The starting design is a minibinder of 77 residues, built to sit against CheW, a bacterial chemotaxis protein that helps link chemoreceptors to the kinase CheA. All the structures described here are predicted, and each gain or loss in binding is a computational model's judgment of a predicted interface, not a laboratory measurement.

Target, CheW: MATKQFVTFRIESDLLGIDVLRVREISRILDITPVPEAPAYVRGLVNLRGQTLTVFDLGIRLGLPRRKITEESHNVVLKHHPVGLLVDSIGNIVQCDELEVEQGPANAGSIEEKFIEGVLKLEDELLVILHTGKLLEYVGL

Starting design: RSELEKQLYQIFREAGKLSESEIDDAVSRIMKISKDYGLSKNDVALEIAKILEIHEDENLSVDQIIEKFEEWVKETQ

Computed backbone of the complex, before any changes:
Amino acid sequence: MATKQFVTFRIESDLLGIDVLRVREISRILDITPVPEAPAYVRGLVNLRGQTLTVFDLGIRLGLPRRKITEESHNVVLKHHPVGLLVDSIGNIVQCDELEVEQGPANAGSIEEKFIEGVLKLEDELLVILHTGKLLEYVGL
Amino acid sequence: RSELEKQLYQIFREAGKLSESEIDDAVSRIMKISKDYGLSKNDVALEIAKILEIHEDENLSVDQIIEKFEEWVKETQ
């Protein structure tokens, strides 16, 4: 079957997405405990119902400015890793035919190509689909 | 109206597996369960999307969708 669904979220004006099957849950931002000497993209640790998760600042991880935490901020928790992605806001779930996803080199502004799995053209913008494996490379914790 | 209710209608309609009356039934029951358990709207929408994608080839009934959703609720409570 060729149907794909994505959790979508924003970093600044960019609309990004991750396959729903790779997301464990989406939570509000909890108290983040900084980790001294961790890589810059590691915002810190959170305790989510007794589990310790590492929170990545997704802006920094993608080569963008550090995210400001607001009441719209969310933690996108990955399914098979104790890692959450701090994002500016959560969007709707987007569904498409897998064949509508364009692969290969993509012009996604300042986001490094290695982090881009594909792009999907929506009515008014592009959805940049992130390569979660690449996001997790070189995790120092 | 709520954002969750709108998302659920969108998800079920785009999946194209249920009639409109079946969608009304499913959304009503999911909304009640979500309210009764105080579930996060984002996680409810995410879980329903997962159920429909994982079981895309099985032609689940409304009752079967609700059963799987309730199983998830028990695991997360």
């Amino acid at each position: 079957m060729a149907t794909k669904q994505f959790v979508t979220f924003r970093i600044e004006s960019d609309l990004l997405g991750i396959d729903v099957l790779r997301v464990r849950e989406i939570s509000r931002i909890l108290d983040i405990t900084p980790v001294p000497e961790a890589p810059a993209y590691v915002r810190g640790l959170v305790n989510l119902r007794g589990q310790t998760l590492t929170v990545f600042d997704l802006g920094i991880r993608l080569g963008l400015p550090r995210r400001k935490i607001t009441e719209e901020s969310h933690n996108v928790v990955l399914k098979h890793h104790p890692v959450g992605l701090l994002v500016d806001s959560i969007g709707n779930i987007v569904q498409c035919d897998e064949l509508e996803v364009e692969q290969g080199p993509a012009n996604a502004g300042s986001i490094e190509e290695k982090f881009i799995e594909g792009v999907l053209k929506l009515e008014d913008e592009l959805l940049v689909i992130l390569h979660t494996g690449k996001l997790l490379e070189y995790v120092g914790l | 109206r709520s954002e969750l209710e709108k998302q659920l209608y969108q998800i079920f309609r785009e999946a194209g597996k249920l009639s409109e009356s079946e969608i009304d039934d499913a959304v009503s029951r999911i909304m009640k369960i979500s309210k009764d358990y105080g579930l996060s709207k984002n996680d409810v929408a995410l879980e329903i999307a997962k159920i429909l994608e994982i079981h895309e080839d099985e032609n689940l009934s409304v009752d079967q969708i609700i059963e799987k959703f309730e199983e998830w609720v028990k695991e997360t409570q």

The binder meets the target mainly through its first and third helices. On helix 1, the side chain of Gln10 hydrogen-bonds to the backbone of the target's Ile93, while Glu14 lies against Gln95 and bonds to it through its own backbone. Helix 3 supplies most of the contact. Its Leu46 sits among the target's Val20, Val23, Glu25 and Ile26, and Ile54 rests on Leu21. Asn42 touches Ile26 and bonds to His74. Asp43 reaches the backbone of Ile26 and lies beside Glu25, which carries the same charge. Ala49 bonds to Gln5 through its backbone and touches Ile93. Lys50 lies along Val20 and Leu21 and bonds to the backbone of Val23. Glu53 bonds to Gln5 and touches Leu21, with the like-charged Asp19 nearby. In the loop that follows, Glu56 bonds to Thr3. This design is the first template.

The first round makes the mutation Ala49Pro, and the variant ranks far lower than the template. Ala49 is a small residue in helix 3, held to the target's Gln5 by a backbone hydrogen bond and resting on Ile93. With proline there, the model finds no reliable placement for the binder. Proline fits poorly inside a helix, which probably explains the loss. The template is unchanged.

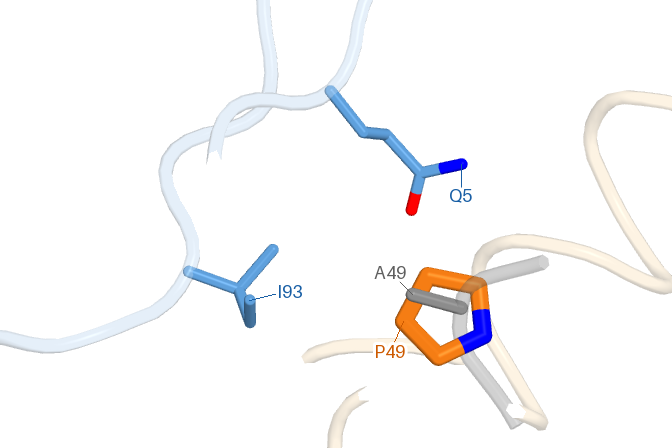
Close-up of Ala49Pro beside the target's Gln5 and Ile93, with the old side chain in gray, the new one in orange and the target's residues in blue. These views use one predicted model apiece and draw its polar contacts as dashes; only those that persist from model to model count as bonds in the text.

The second round combines Asp43Met+Lys50Glu, and the predicted effect is strongly negative. In the template, Asp43 bonds to the backbone of the target's Ile26, and Lys50 bonds to the backbone of Val23 while covering Val20 and Leu21. The variant has no dependable predicted pose, so neither new side chain can be assigned contacts. Methionine cannot replace the hydrogen bond of Asp43, and glutamate reverses the charge of Lys50, but the pair does not show which change matters more. Neither is kept.

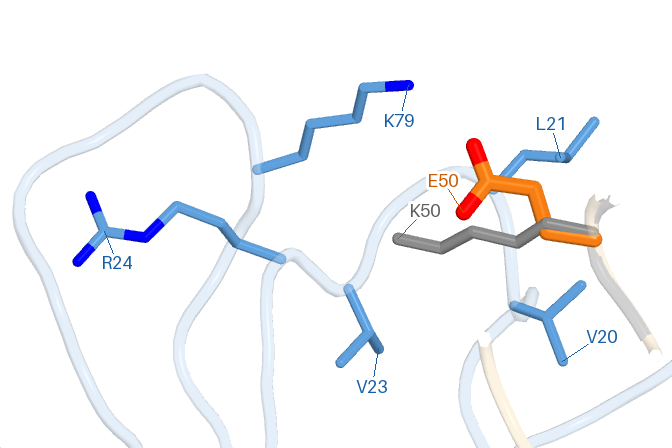
Close-up of Lys50Glu, laid onto the earlier design's pose, with the target's Val20, Leu21, Val23, Arg24 and Lys79.

Next comes Glu53Trp, which is expected to be a much weaker binder than the template. Glu53 sits toward the end of helix 3, bonding to the target's Gln5 and touching Leu21, with Asp19 close by. Tryptophan removes the negative charge near Asp19 but is far bulkier and mostly nonpolar, and that may suit this partly polar spot badly. The model is not confident of any pose, and Glu53 stays.

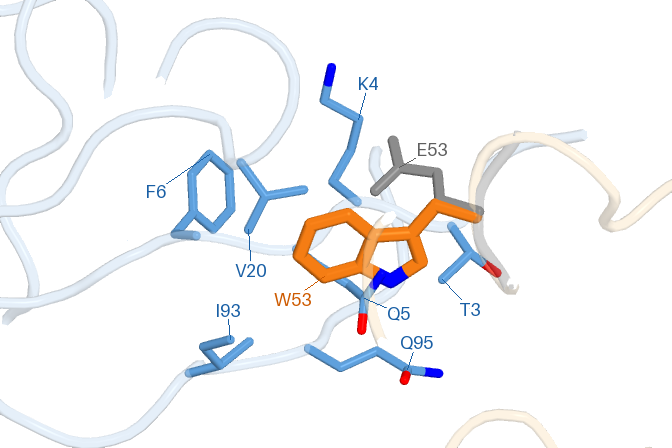
Close-up of Glu53Trp, laid onto the earlier design's pose, with the target's Thr3, Lys4, Gln5, Phe6, Val20, Ile93 and Gln95.

The fourth round returns to position 49 with Ala49Arg, and again the variant ranks far lower. Alanine's small side chain lets helix 3 lie close to the target's Gln5 and Ile93. Arginine is long and charged, and its size is a likely reason that the predicted placement becomes unreliable. The template keeps its alanine.

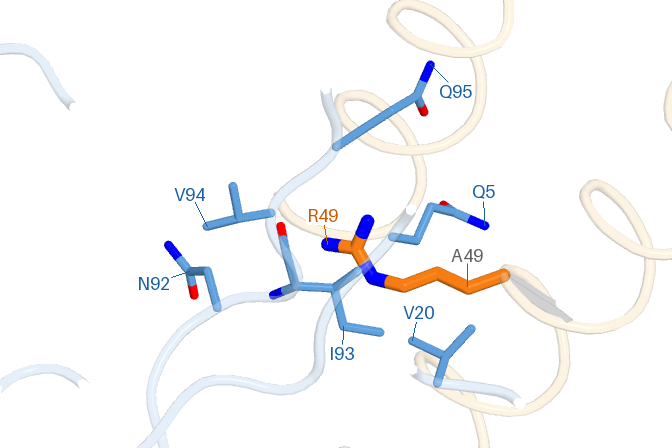
Close-up of Ala49Arg, laid onto the earlier design's pose, with the target's Gln5, Val20, Asn92, Ile93, Val94 and Gln95.

The fifth round pairs Glu53Gln+Glu56Gln, and the double variant is predicted to strengthen binding. Gln53 still touches the target's Leu21 and now also Lys4, and its side chain bonds to the backbone of Gln5 and to Asp19. Gln56, in the loop, bonds to the backbone of Thr3, where Glu56 had also bonded to Thr3. Elsewhere, Ala49 loses its contact with Ile93, and Lys50 comes near the like-charged Lys79. Replacing a negative charge beside Asp19 with a neutral amide plausibly helps, though the two mutations are not separated. Both enter the template.

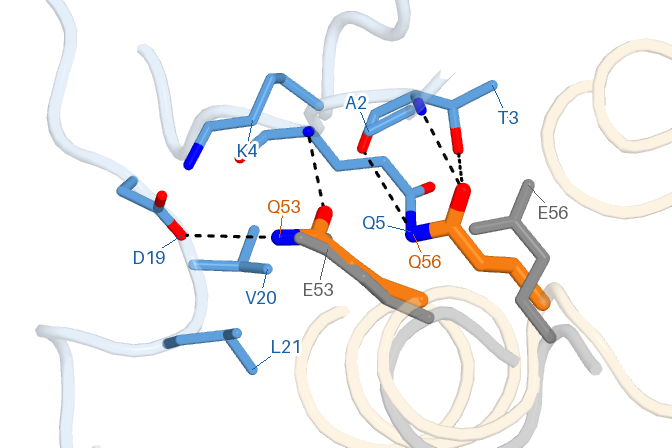
Close-up of Glu53Gln+Glu56Gln, with the target's Ala2, Thr3, Lys4, Gln5, Asp19, Val20 and Leu21.

On this new template, the sixth round tries Asn42Thr+Gln53Leu. The pair ranks far lower. Asn42 touches the target's Ile26 near the start of helix 3, while Gln53 holds the backbone of Gln5 and Asp19. Leucine is similar in size to glutamine but cannot form hydrogen bonds through its side chain, which may account for part of the loss. The interface is no longer confidently predicted, and the share due to Asn42Thr is unknown. The template stands.

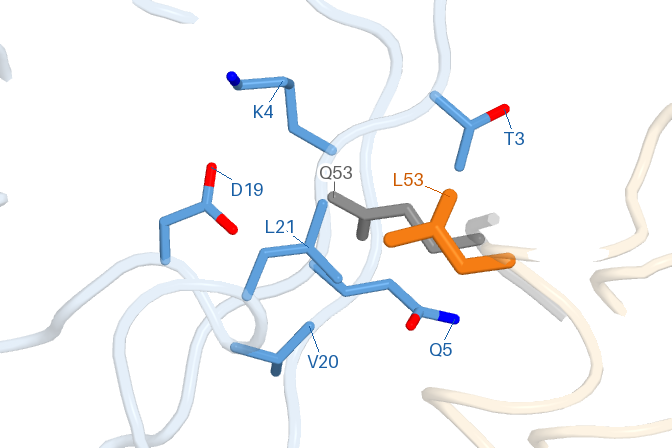
Close-up of Gln53Leu, with the target's Thr3, Lys4, Gln5, Asp19, Val20 and Leu21.

Round seven tests Ala15Met+Gln53Met, and the predicted effect is strongly negative. This time there are contacts to compare. Met53 rests on the target's Thr3, Gln5 and Leu21, but the hydrogen bonds of Gln53 to Asp19 and the backbone of Gln5 are gone. Met15, on helix 1, makes only slight contact with Thr3, Gln5 and Gln95, little more than Ala15 made with Gln95. Ala49 regains Ile93 but loses its backbone bond to Gln5. The greasy contacts apparently do not repay the lost polar ones. Neither mutation is carried forward.

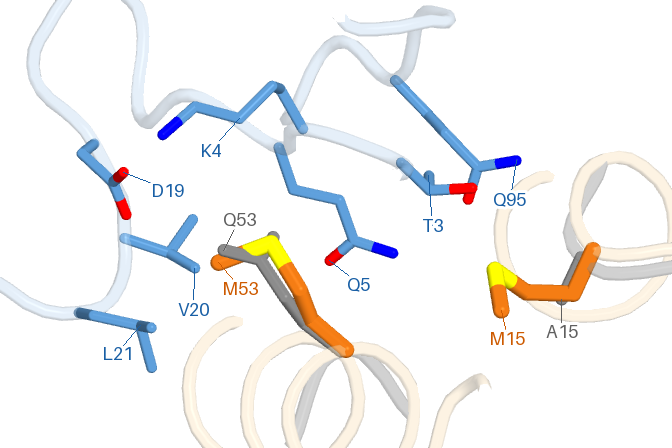
Close-up of Gln53Met+Ala15Met, with the target's Thr3, Lys4, Gln5, Asp19, Val20, Leu21 and Gln95.

The eighth round joins Asp43Val+Ala49Thr, and the result is expected to be a much weaker binder. Asp43 bonds to the backbone of the target's Ile26 beside Glu25, and Ala49 bonds to Gln5 through its backbone. Valine removes the unfavorable charge at 43, but also the side chain's ability to hydrogen-bond. Threonine adds bulk at 49. No trustworthy pose emerges, the blame cannot be divided, and the template keeps both original residues.

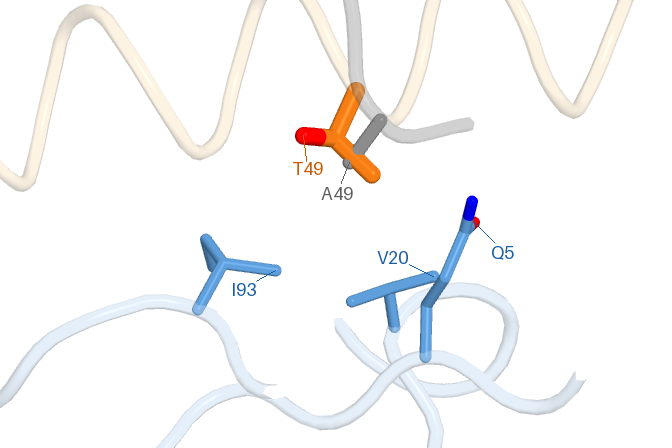
Close-up of Ala49Thr, with the target's Gln5, Val20 and Ile93.

Ala49Leu follows as a single mutation, and it too ranks far below the template. Leucine is nonpolar, like alanine, but considerably larger. Since the change in polarity is small, size is the likelier problem at this close approach to the target's Gln5. The predicted placement is again unreliable, and alanine remains.

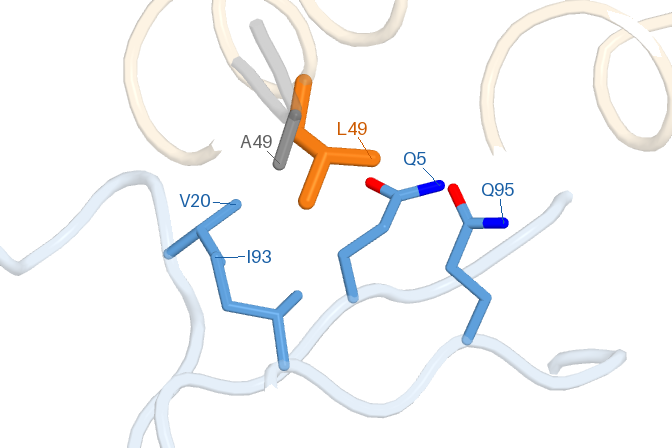
Close-up of Ala49Leu, with the target's Gln5, Val20, Ile93 and Gln95.

In round ten the mutations are Glu14Arg+Gln53Leu, and together they are predicted to weaken binding greatly. Glu14, on helix 1, lies against the target's Gln95 and bonds to it through its backbone; arginine reverses the charge there. Leucine at 53 once more gives up the polar side chain that reaches Asp19 and the backbone of Gln5. With no confident interface to inspect, the effect of Glu14Arg cannot be isolated. The template does not change.

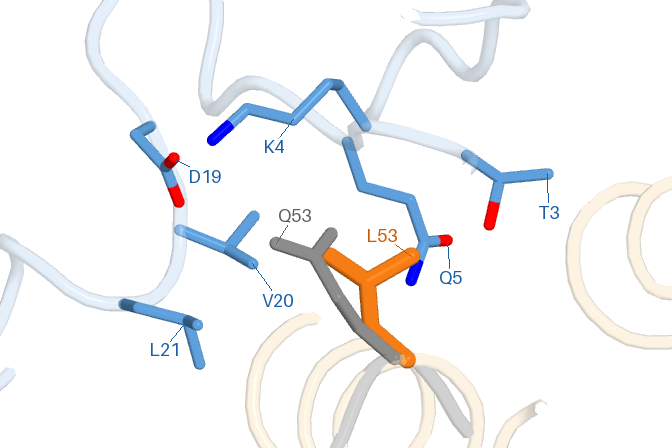
Close-up of Gln53Leu, laid onto the earlier design's pose, with the target's Thr3, Lys4, Gln5, Asp19, Val20 and Leu21.

Round eleven combines Gln7Asn+Asp43Leu, and the variant ranks far lower. In the current template, Gln7 on helix 1 touches the target's Asn92 and bonds through its side chain to the backbone of Ile93. Asparagine keeps the amide but is shorter, so it may not reach as far. Leucine at 43 cannot keep the hydrogen bond to Ile26. Either change could contribute to the uncertain pose, and both are dropped.

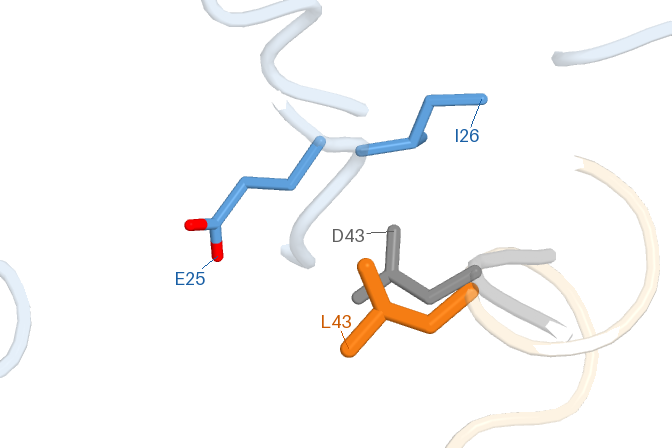
Close-up of Asp43Leu, with the target's Glu25 and Ile26.

Leu46Ala+Ala49Gly makes up the twelfth round, and the predicted effect is again strongly negative. Leu46 is the central greasy contact of helix 3, touching the target's Val20, Val23, Glu25 and Ile26. Alanine is too small to fill the same space, a probable source of the loss. Glycine at 49 is also smaller than the residue it replaces, and its separate effect is unknown. The model cannot place the variant reliably, so the template is retained.

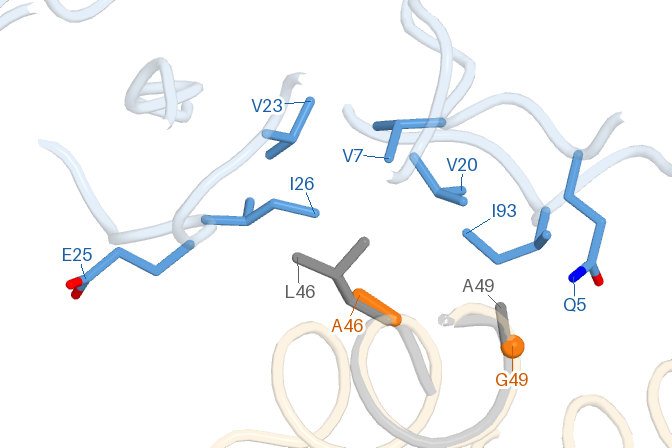
Close-up of Leu46Ala+Ala49Gly, laid onto the earlier design's pose, with the target's Gln5, Val7, Val20, Val23, Glu25, Ile26 and Ile93.

Round thirteen makes Lys50Met alone, and the variant is expected to be a much weaker binder. Lys50 lies over the target's Val20 and Leu21 and bonds to the backbone of Val23, despite having Lys79 nearby. Methionine is long and nonpolar and removes the like charge, but it cannot supply that hydrogen bond, which may be why the predicted interface loses its certainty. Lysine stays.

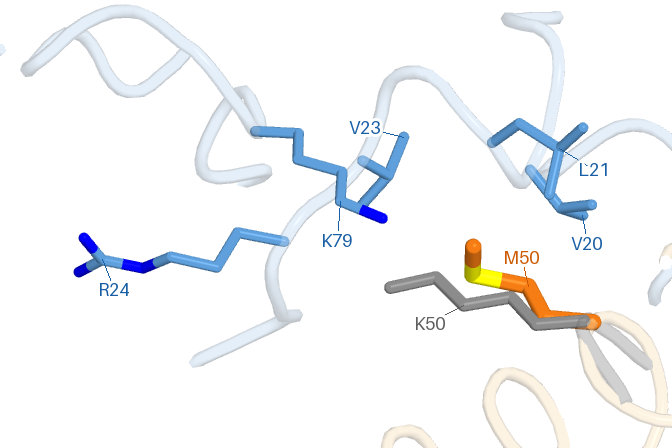
Close-up of Lys50Met, laid onto the earlier design's pose, with the target's Val20, Leu21, Val23, Arg24 and Lys79.

The same position then receives Lys50Glu, now without a partner, and this variant also ranks far lower. Glu50 forms a salt bridge with the target's Lys79, an attraction where there had been repulsion. Yet the contacts with Val20 and Leu21 and the bond to the backbone of Val23 all disappear. One new charge pair seems not to compensate for them. The template keeps Lys50.

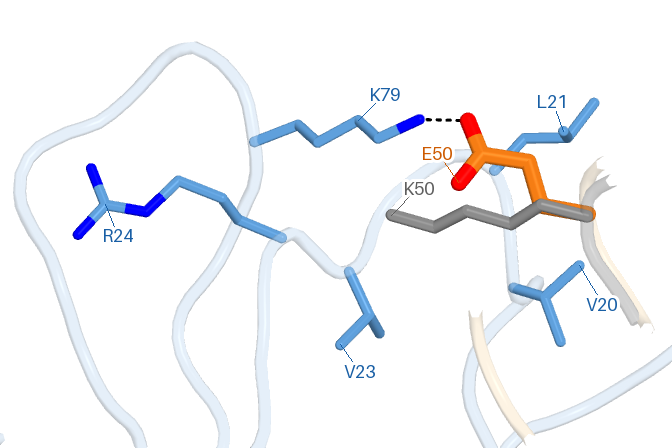
Close-up of Lys50Glu, with the target's Val20, Leu21, Val23, Arg24 and Lys79.

Round fifteen makes the single mutation Asp43Asn, and the predicted effect is strongly positive. Asn43 still rests on the target's Glu25, still bonds through its side chain to the backbone of Ile26, and now touches Ile26 as well. Asparagine is nearly the same size as aspartate but uncharged, so relief from repulsion by Glu25 is the likely reason. Asn43 joins the template.

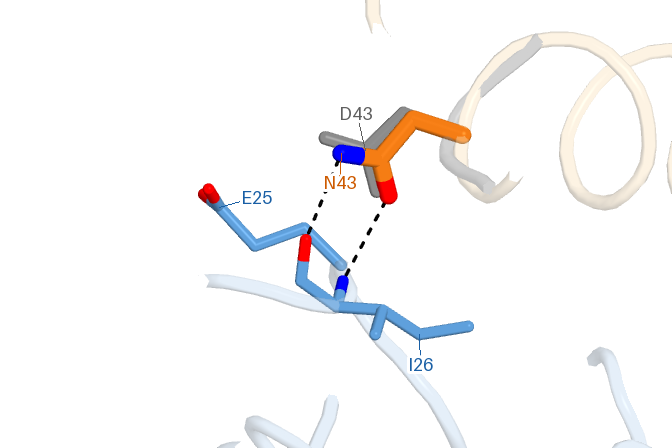
Close-up of Asp43Asn, with the target's Glu25 and Ile26.

Round sixteen makes the mutation Ser19Asn, and the variant ranks about level with the template. Position 19 lies in a loop of the binder, and neither serine nor asparagine makes a lasting contact with the target, which fits the lack of any clear change. The mutation is not adopted.

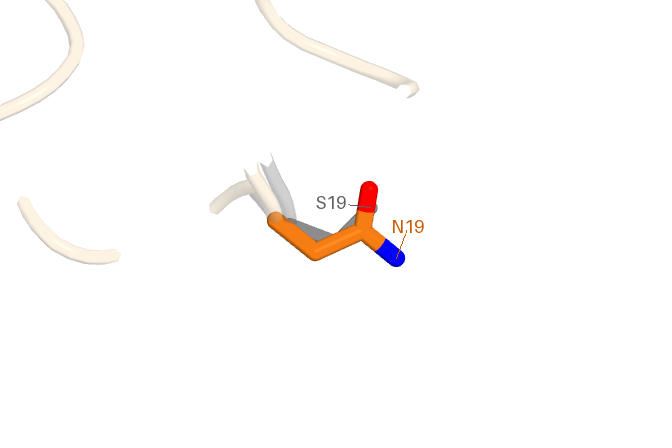
Close-up of Ser19Asn, where no target residue is close enough to be drawn.

The best design is therefore the template from round fifteen, the starting sequence with Asp43Asn+Glu53Gln+Glu56Gln. It ranks far higher than the start, and its interface is predicted with confidence.

Final design: RSELEKQLYQIFREAGKLSESEIDDAVSRIMKISKDYGLSKNNVALEIAKILQIHQDENLSVDQIIEKFEEWVKETQ

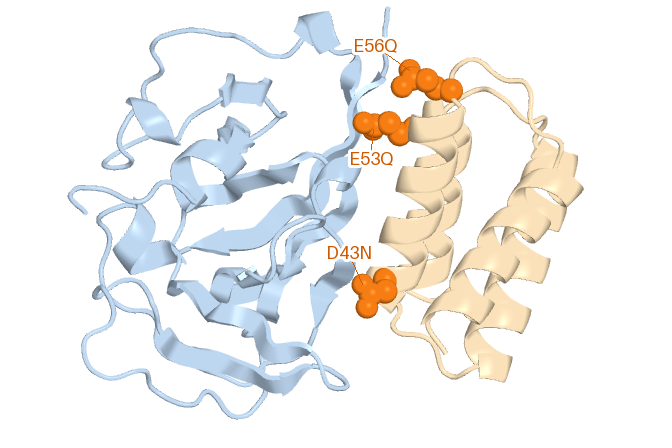
The whole final complex, with the target in pale blue, the binder in pale orange and the side chains that differ from the start as orange spheres.

For this face of CheW, the predictions favor a helix that combines greasy contacts with neutral polar side chains. Position 43 does best with asparagine, which bonds to the backbone of Ile26 without adding negative charge beside Glu25. Methionine, valine and leucine all fail there, though each was tested alongside another mutation. Position 53 favors glutamine, which can serve both Asp19 and the backbone of Gln5. Tryptophan fails alone, and leucine and methionine fail in combinations. Glutamine at 56 arrives together with Gln53, so its own value is unproven.

Position 49 calls for alanine: proline, arginine and leucine each fail singly, and threonine and glycine fail in pairs. Position 50 wants lysine, whose long side chain covers Val20 and Leu21 and also reaches the backbone of Val23. Neither methionine nor glutamate replaces it, even when glutamate gains a salt bridge to Lys79. Leu46 appears to be worth keeping as the large greasy residue near Val20, Val23 and Ile26, although its only test also changed Ala49. On helix 1, Gln7 and Glu14 touch the strand around Asn92, Ile93 and Gln95, and they too were altered only in pairs, so keeping them is the cautious choice.

What the predictions advise against is negative charge beside Asp19 or Glu25, bulk at position 49, and giving up hydrogen bonds to the target's backbone for greasy contact or a single new salt bridge.